# Reshaping a minibinder against dimethylarginine dimethylaminohydrolase 2

The surface this binder covers is built around an exposed strand, with helices and loops on either side. It offers backbone groups for hydrogen bonding, hydrophobic side chains for packing and a scattering of charges. It belongs to dimethylarginine dimethylaminohydrolase 2 from a ray-finned fish.

Target sequence: MANIYPYGCFTHAIVRGIPESFGKLAEGGDGFQTDIAKAKRQMGVLTGALRQKVGLQLIEIQVDSDLPESWRIEDIAVIQGDTALITRPFKQQRCCEAEAVRRVLNELNMTVVEMGEEEGGSGGATLEGSDVLFTGKEFFVGISKHTNHRGAEILADTFRDFAVSTVPVCGGSRLKNICSMGGPDTIIISNSDGAKKTLRVMEQLSDHHYEILSVSEEVAANCIYIRGPAKVDYLLHPTAEECSDSIAAFQRLTDYTLLPTACSEASKLGGALSSFCLLINKKHTY

Starting minibinder, 63 residues: MRNLLLSYPDPEGRIIDPYYPIPNDVSIDEGLIRRYRRRAFEAGSLAEFKRIARELVRILRSR

The predicted pose of the binder on its target:
């Protein structure tokens, strides 16, 4: 029987810092104009908010500059309850990011499942955590360049107590670029036509009712909701400088502690606030 | 639990795959499942697909 807890009761966050290779993407040396020092400051504010305001225990994985995208730790695992699925990212070079994450998950006594190498070549399963929305009641898996149906099947076989539905990703490159959880039974979503199409599919497939908080800027669709140990509802959301037209939407969340947290440097690379951490509810059984 | 997969091709040909948990100890009527998969795959809308899927899941969970 599925364990139905309200979404957002997290106790730990696994994070991995900004490597010196951050933003060095383009072939021939052409890249985005990213500011590594600014990225590090933005991540410091985010991790500080999680540790000091929300009250999570943070587990920091050492930076490795040979892994330029490893700050996107969300992609590397899908976690629900005491089970963690180590994913198989779309880019082959990202597969090396799993080892440090696996080690931390084992130290936390999680049940670790590996996607493994079912097949080589272009036909293999791919899954990135930024395409996975867990609502507390079910999984939605965005089918994208980075996540295919085989990856979604493995996720469904791992978390057999929950319905899993694949959905088309419209209006963004990853599902969590256009939506995220904003609370128990609350989904924050972009108001773009593509995001609305994706939402319609989710609503038609679901047996559950979700409150929808619609936001104007795409970057504002990705937030981090946590009900912290003190039973306070926190929402980390992008700053007014990043999403000025969406701030009024967040303010409609009554009794929340809103934590504006900049992510502009990550956004240049297609990332978002949720990219930076893996959230875990580590219950102590009694 | 085990997964019951039903597939729906949207009007653009994209496949939508919901996986529904059903009990492991359900006696499998493969003919029933095959008939429902065909009906669901040929549904004229996502709403019709969901109705068909919900009906099959209810039957399998009631055994």
């Amino acid at each position: 029987m599925a364990n139905i807890y309200p979404y957002g009761c997290f106790t730990h966050a696994i994070v991995r810092g900004i490597p010196e290779s951050f933003g060095k993407l383009a072939e021939g040396g052409d890249g985005f104009q990213t500011d590594i020092a600014k990225a590090k400051r933005q991540m410091g504010v985010l991790t500080g908010a999680l540790r000091q305001k929300v009250g999570l225990q943070l587990i920091e994985i050492q930076v490795d500059s040979d892994l330029p995208e490893s700050w996107r730790i969300e992609d590397i695992a899908v976690i629900q309850g005491d089970t963690a699925l180590i994913t198989r990212p779309f880019k082959q070079q990202r597969c090396c990011e799993a080892e440090a994450v696996r080690r931390v998950l084992n130290e936390l006594n999680m049940t670790v499942v590996e996607m493994g190498e079912e097949e080589g070549g272009s036909g293999g399963a791919t899954l990135e955590g930024s395409d996975v929305l867990f609502t507390g009641k079910e999984f939605f898996v965005g089918i994208s360049k980075h996540t295919n149906h085989r990856g979604a099947e493995i996720l469904a076989d791992t978390f057999r107590d929950f319905a899993v539905s694949t959905v088309p990703v419209c209006g963004g490159s990853r599902l969590k670029n256009i939506c995220s959880m904003g609370g128990p039974d609350t989904i924050i979503i972009s108001n773009s036509d593509g995001a609305k199409k994706t939402l319609r599919v989710m609503e038609q497939l679901s047996d559950h009712h979700y409150e929808i908080l619609s936001v104007s800027e795409e970057v504002a669709a990705n937030c981090i909701y946590i009900r912290g140990p003190a039973k306070v509802d926190y929402l980390l959301h992008p700053t007014a400088e990043e999403c000025s037209d969406s701030i009024a939407a967040f303010q409609r969340l009554t009794d929340y502690t809103l934590l504006p947290t900049a992510c502009s440097e990550a956004s240049k690379l297609g990332g978002a606030l949720s990219s930076f951490c893996l959230l875990i509810n580590k219950k102590h059984t009694y | 639990m085990r997964n019951l997969l039903l597939s729906y091709p949207d009007p653009e040909g994209r496949i939508i795959d919901p996986y529904y948990p059903i009990p492991n100890d359900v006696s499998i009527d493969e003919g029933l499942i095959r008939r429902y998969r065909r009906r669901a795959f040929e549904a004229g809308s996502l709403a019709e697909f969901k109705r068909i899927a919900r009906e099959l899941v209810r039957i399998l969970r009631s055994r």

All structures and binding outcomes here come from computer predictions, not measurements. Each round makes one substitution in the template, the best binder so far, and is judged against it.

## Round 1: Leu46Ile

Is Leu46Ile likely to strengthen binding?

Result: No, it is predicted to weaken it greatly. Leu46, in the binder's second helix, rests against target Val201, Gln204 and Leu205. Isoleucine branches nearer the backbone and loses Val201, which may outweigh a new hydrogen bond from binder Lys50 to the backbone of target Ser206.

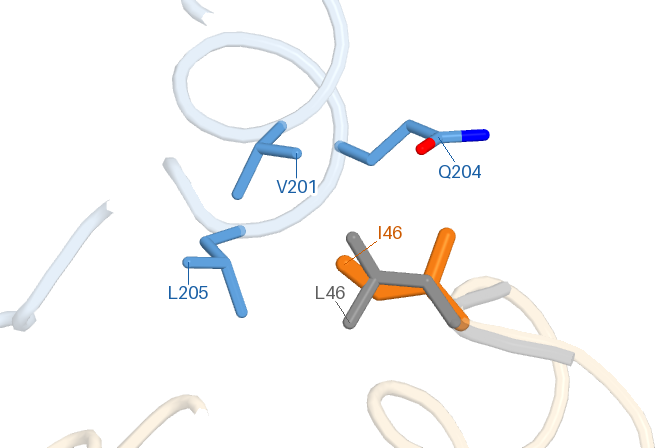
Leu46Ile beside target Val201, Gln204 and Leu205, with the old side chain gray, the new one orange and target residues blue. Throughout, dashed lines are the polar contacts of just the one model drawn; the description keeps to bonds found in a majority of the models.

## Round 2: Ile16Met

Would skipping Ile16Met mean missing a better binder?

Result: No, predicted binding falls steeply. Ile16, on the binder's second strand, nestles against target Val201 and Leu205. The methionine variant cannot be placed reliably, perhaps because a flexible chain fills this hydrophobic spot less snugly.

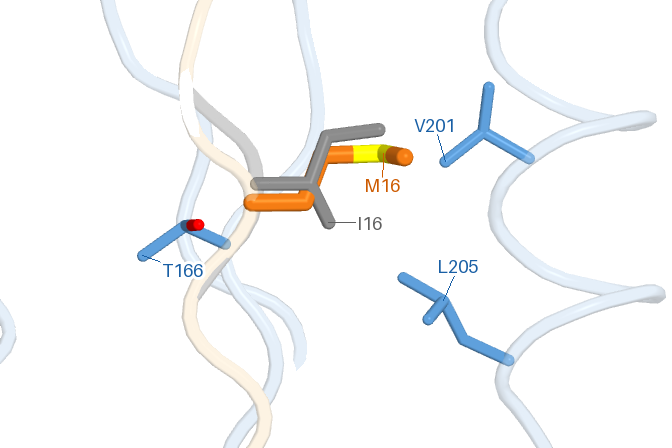
Ile16Met with target Thr166, Val201 and Leu205.

## Round 3: Asp17Leu

How would binding shift with Asp17Leu?

Result: It is expected to weaken sharply. Asp17, next along the strand, hydrogen-bonds to target His149, while its backbone pairs with target Thr166. Leucine leaves the binding arrangement uncertain, and may be too bulky and greasy for these polar neighbors.

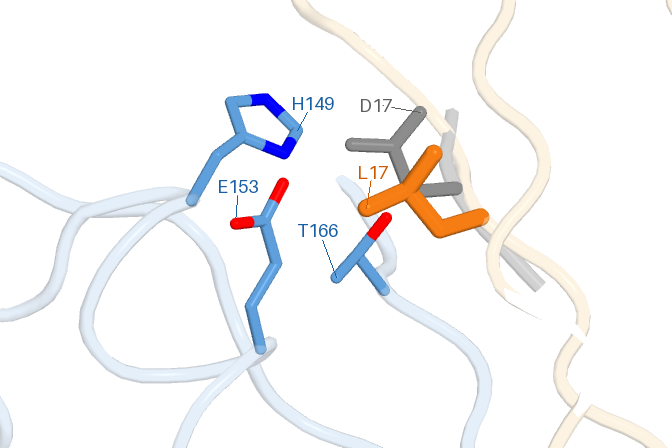
Asp17Leu with target His149, Glu153 and Thr166.

## Round 4: Pro21Trp

What is the binding outcome of Pro21Trp?

Result: A large predicted reduction. Pro21, also on the second strand, fits against the target loop from Arg160 to Ala163. No dependable complex emerges with tryptophan, whose large rings may crowd that loop.

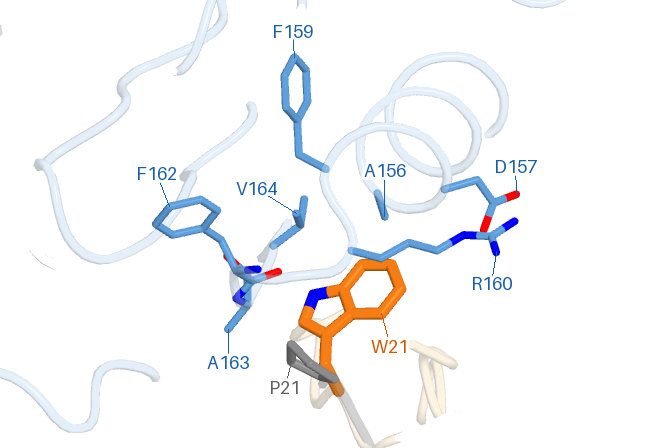
Pro21Trp laid onto the template's pose, with target residues including Arg160, Phe162 and Ala163.

## Round 5: Arg14His

Is Arg14His enhancing, neutral or detrimental for affinity?

Result: Neutral, by prediction. Arg14, on the second strand, touches target Pro168 but puts a positive charge near target Lys197. Histidine keeps the contact and removes the like-charge pairing, without evident benefit, so the template stays.

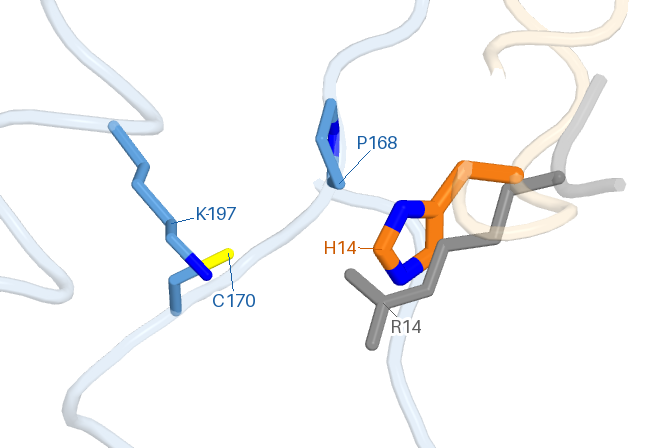
Arg14His with target Pro168, Cys170 and Lys197.

## Round 6: Met1Phe

Does the Met1Phe variant hold the target more tightly?

Result: Seemingly not; its modelled grip is far looser. The binder's Met1 sits in a terminal loop against target Arg160. With a rigid aromatic ring there, the binder's placement becomes doubtful. The original contact does little to explain so large a loss.

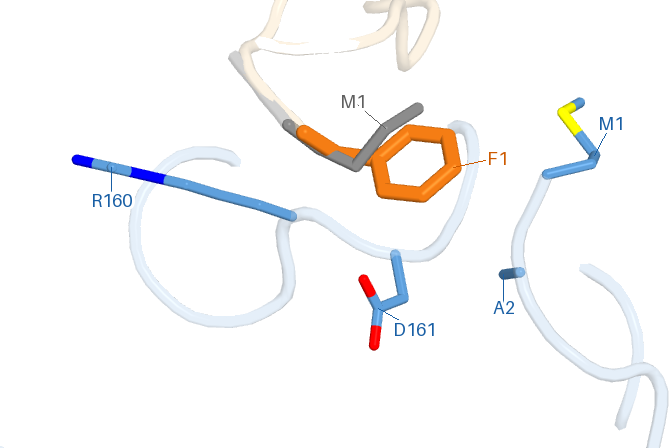
Binder Met1Phe with the target's Met1, Ala2, Arg160 and Asp161.

## Round 7: Ile15Phe

Is Ile15Phe likely to improve binding?

Result: No, computed binding is much weaker. Ile15, on the second strand, leans on target His149 and hydrogen-bonds to it through its own backbone. Phenylalanine yields no trustworthy complex, suggesting that the larger side chain disturbs this close fit.

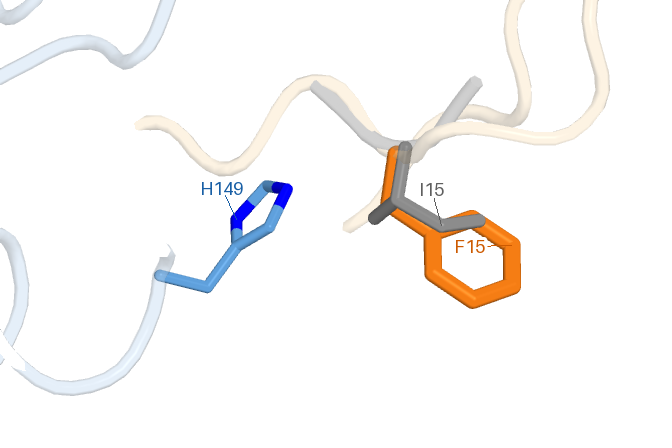
Ile15Phe with target His149.

## Round 8: Arg54Gln

Would dropping Arg54Gln mean overlooking a better binder?

Result: No, it is predicted to bind about the same. In the second helix, Arg54's salt bridge to target Asp207 becomes a hydrogen bond. Binder Lys50 also gains a hydrogen bond to the backbone of target Ser206, possibly compensating. The template keeps arginine.

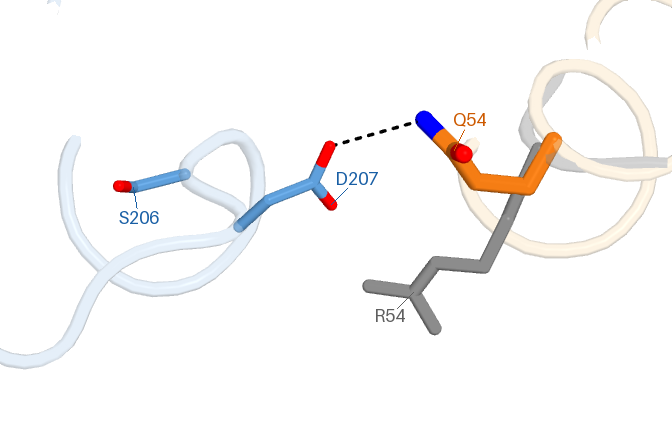
Arg54Gln with target Ser206 and Asp207.

## Round 9: Pro21Leu

How would binding change if the binder took on Pro21Leu?

Result: It is predicted to weaken severely. Leucine is smaller than tryptophan, yet this variant also lacks a reliable placement. Proline's compact ring may be what suits the target loop around Phe162.

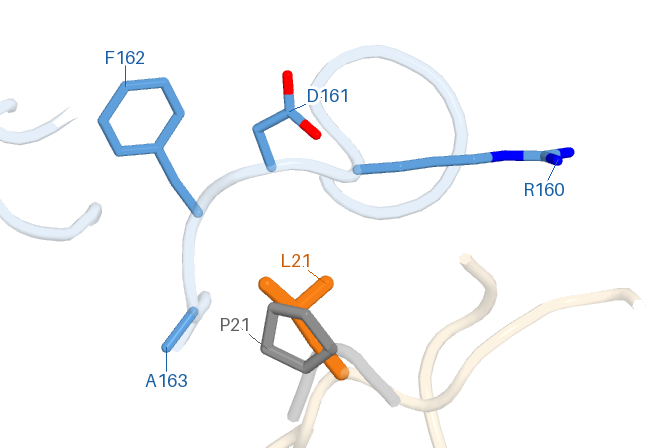
Pro21Leu with target Arg160, Asp161, Phe162 and Ala163.

## Round 10: Pro21Met

What does Pro21Met do to binding?

Result: A large computed reduction. Even flexible methionine gives no convincing fit against the target loop. All three replacements are larger than proline and release its backbone restraint, so either size or rigidity could matter.

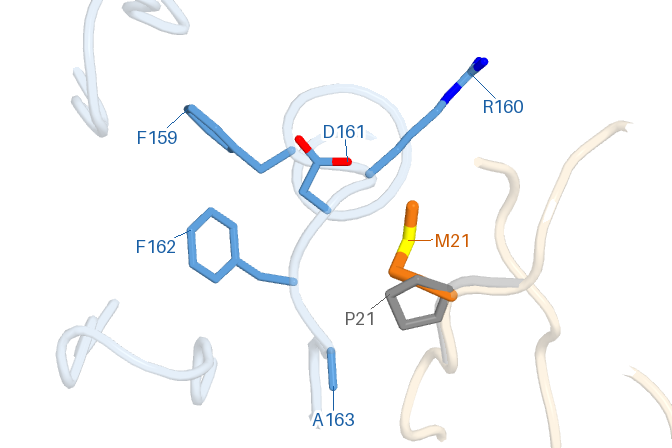
Pro21Met laid onto the template's pose, with target Phe159 through Ala163.

## Round 11: Lys50Glu

Does Lys50Glu count as enhancing, neutral or detrimental?

Result: Strongly detrimental to predicted affinity. From the second helix, Lys50 lies against target Leu205, hydrogen-bonds to its backbone and forms a salt bridge with target Asp207. Glutamate leaves the complex uncertain, plausibly because it cannot donate that hydrogen bond and would repel the aspartate.

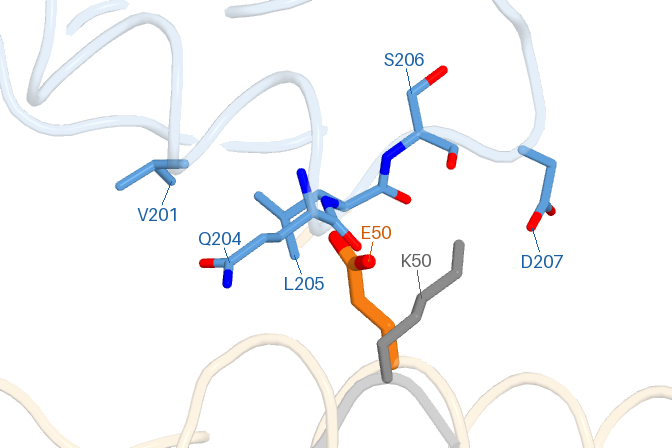
Lys50Glu laid onto the template's pose, with target Val201 and Gln204 through Asp207.

## Round 12: Arg14Asn

Does the Arg14Asn variant grip the target more tightly?

Result: Seemingly yes; predicted binding improves, and Asn14 enters the template. Asparagine still touches target Pro168 and carries no charge to repel target Lys197. Histidine offers the same relief without a gain, so asparagine's smaller size may also count; the contacts alone do not separate them.

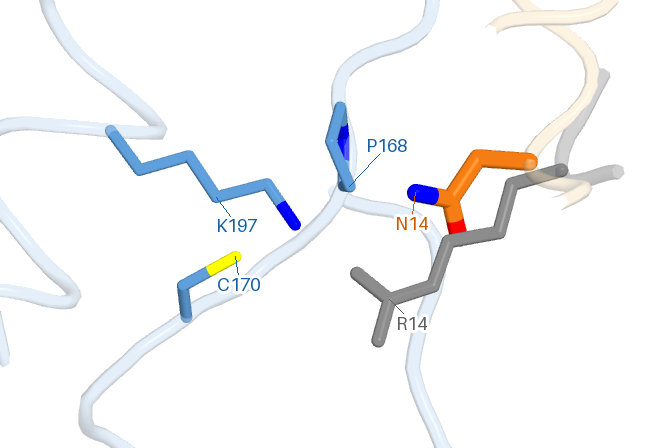
Arg14Asn with target Pro168, Cys170 and Lys197.

## Round 13: Asp17Ser

Is Asp17Ser likely to strengthen binding?

Result: Yes, according to the prediction, and Ser17 is carried forward. Serine gives up the hydrogen bond to target His149 and the packing against target Thr166, but keeps its backbone bonds to that threonine.

Meanwhile, binder Ile16 gains contact with target Pro168, and binder Phe49 regains its starting contact with target Leu205. Unlike leucine, a small polar residue may let the strand settle more comfortably.

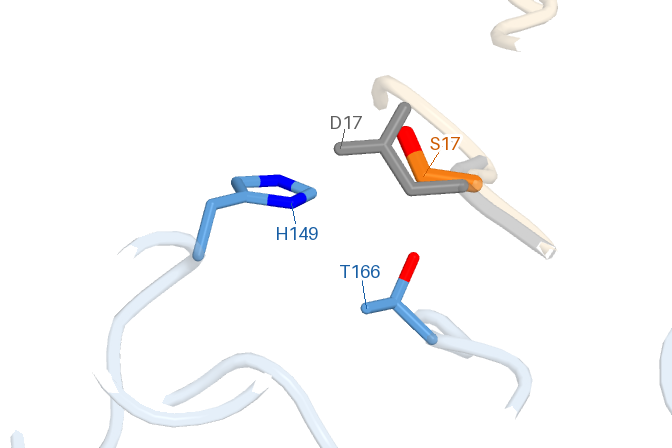
Asp17Ser with target His149 and Thr166.

## Round 14: Pro18Lys

Would leaving out Pro18Lys mean missing a better binder?

Result: Yes, modelled binding is stronger, and Lys18 joins the template. Pro18, on the second strand, only grazes target Val164, Ser165 and Leu205. Lysine reaches out to hydrogen-bond with the backbone of target Leu205 and form a salt bridge with target Asp207, a plausible source of the gain.

Elsewhere, binder Leu46 picks up contact with target Leu205, and binder Lys50 bonds to the backbone of target Ser206. Binder Pro21 loses touch with target Arg160.

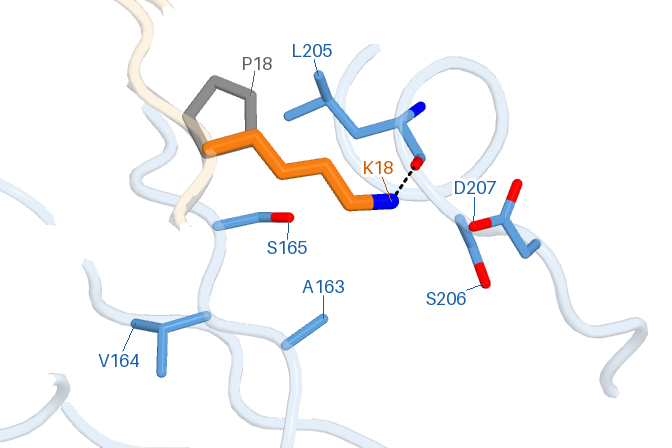
Pro18Lys with target Ala163 through Ser165 and Leu205 through Asp207.

## Round 15: Leu46Ile

How would binding shift with Leu46Ile in the current template?

Result: It is expected to stay about level, so leucine remains. This time isoleucine keeps its hold on target Val201 as well as Gln204 and Leu205. That may explain the contrast with round 1, and it shows how a substitution's effect can depend on the surrounding design.

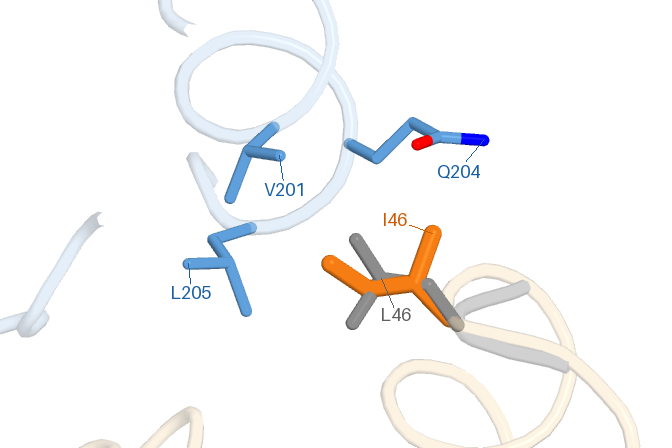
Leu46Ile with target Val201, Gln204 and Leu205.

## Round 16: Tyr19Met

What is the outcome for binding with Tyr19Met?

Result: A predicted reduction, so tyrosine stays. Tyr19, on the second strand, lies across target Glu153, Ala156 and Val164 and pairs with that valine's backbone. Methionine preserves all this and adds target Ala152, so the contacts do not explain the decline. A flat, rigid ring may simply cover the patch better.

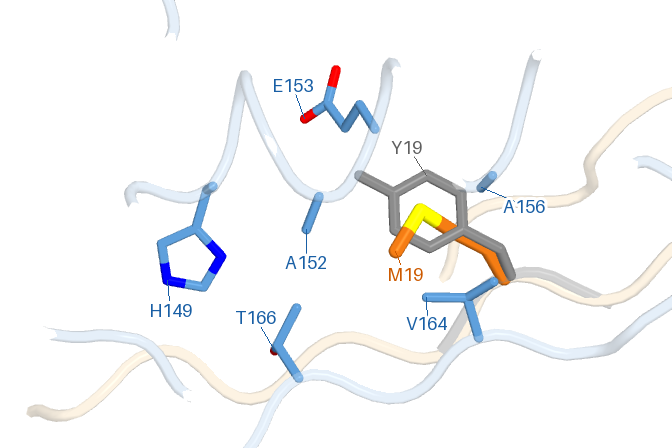
Tyr19Met with target residues including Ala152, Glu153, Ala156 and Val164.

## What this target wants from a binder

The best design combines Arg14Asn, Asp17Ser and Pro18Lys, and is predicted to bind far better than the starting one, with a confidently modelled interface.

Final sequence: MRNLLLSYPDPEGNIISKYYPIPNDVSIDEGLIRRYRRRAFEAGSLAEFKRIARELVRILRSR

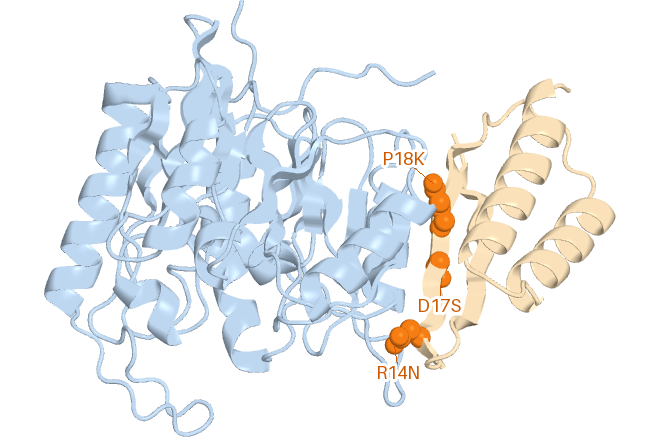
The whole final complex, with the target pale blue, the binder pale orange and the side chains that differ from the start as orange spheres.

The predictions favor a binder strand whose backbone pairs with target Thr166 and Val164 through positions 17 and 19. Along that strand they prefer small, neutral asparagine at 14, isoleucines at 15 and 16, small polar serine at 17, aromatic tyrosine at 19 and proline at 21.

They also favor hydrophobic cover around target Val201 and Leu205, supplied by binder Ile16, Leu46 and Phe49, and positive charge near target Asp207 from binder Lys18 and Lys50. Binder position 54 accepts either arginine or glutamine.

In the binder, the predictions argue against a negative charge at 50, larger residues at 21, leucine at 17, phenylalanine at 1 or 15, and methionine at 16 or 19. Isoleucine at 46 is at best neutral.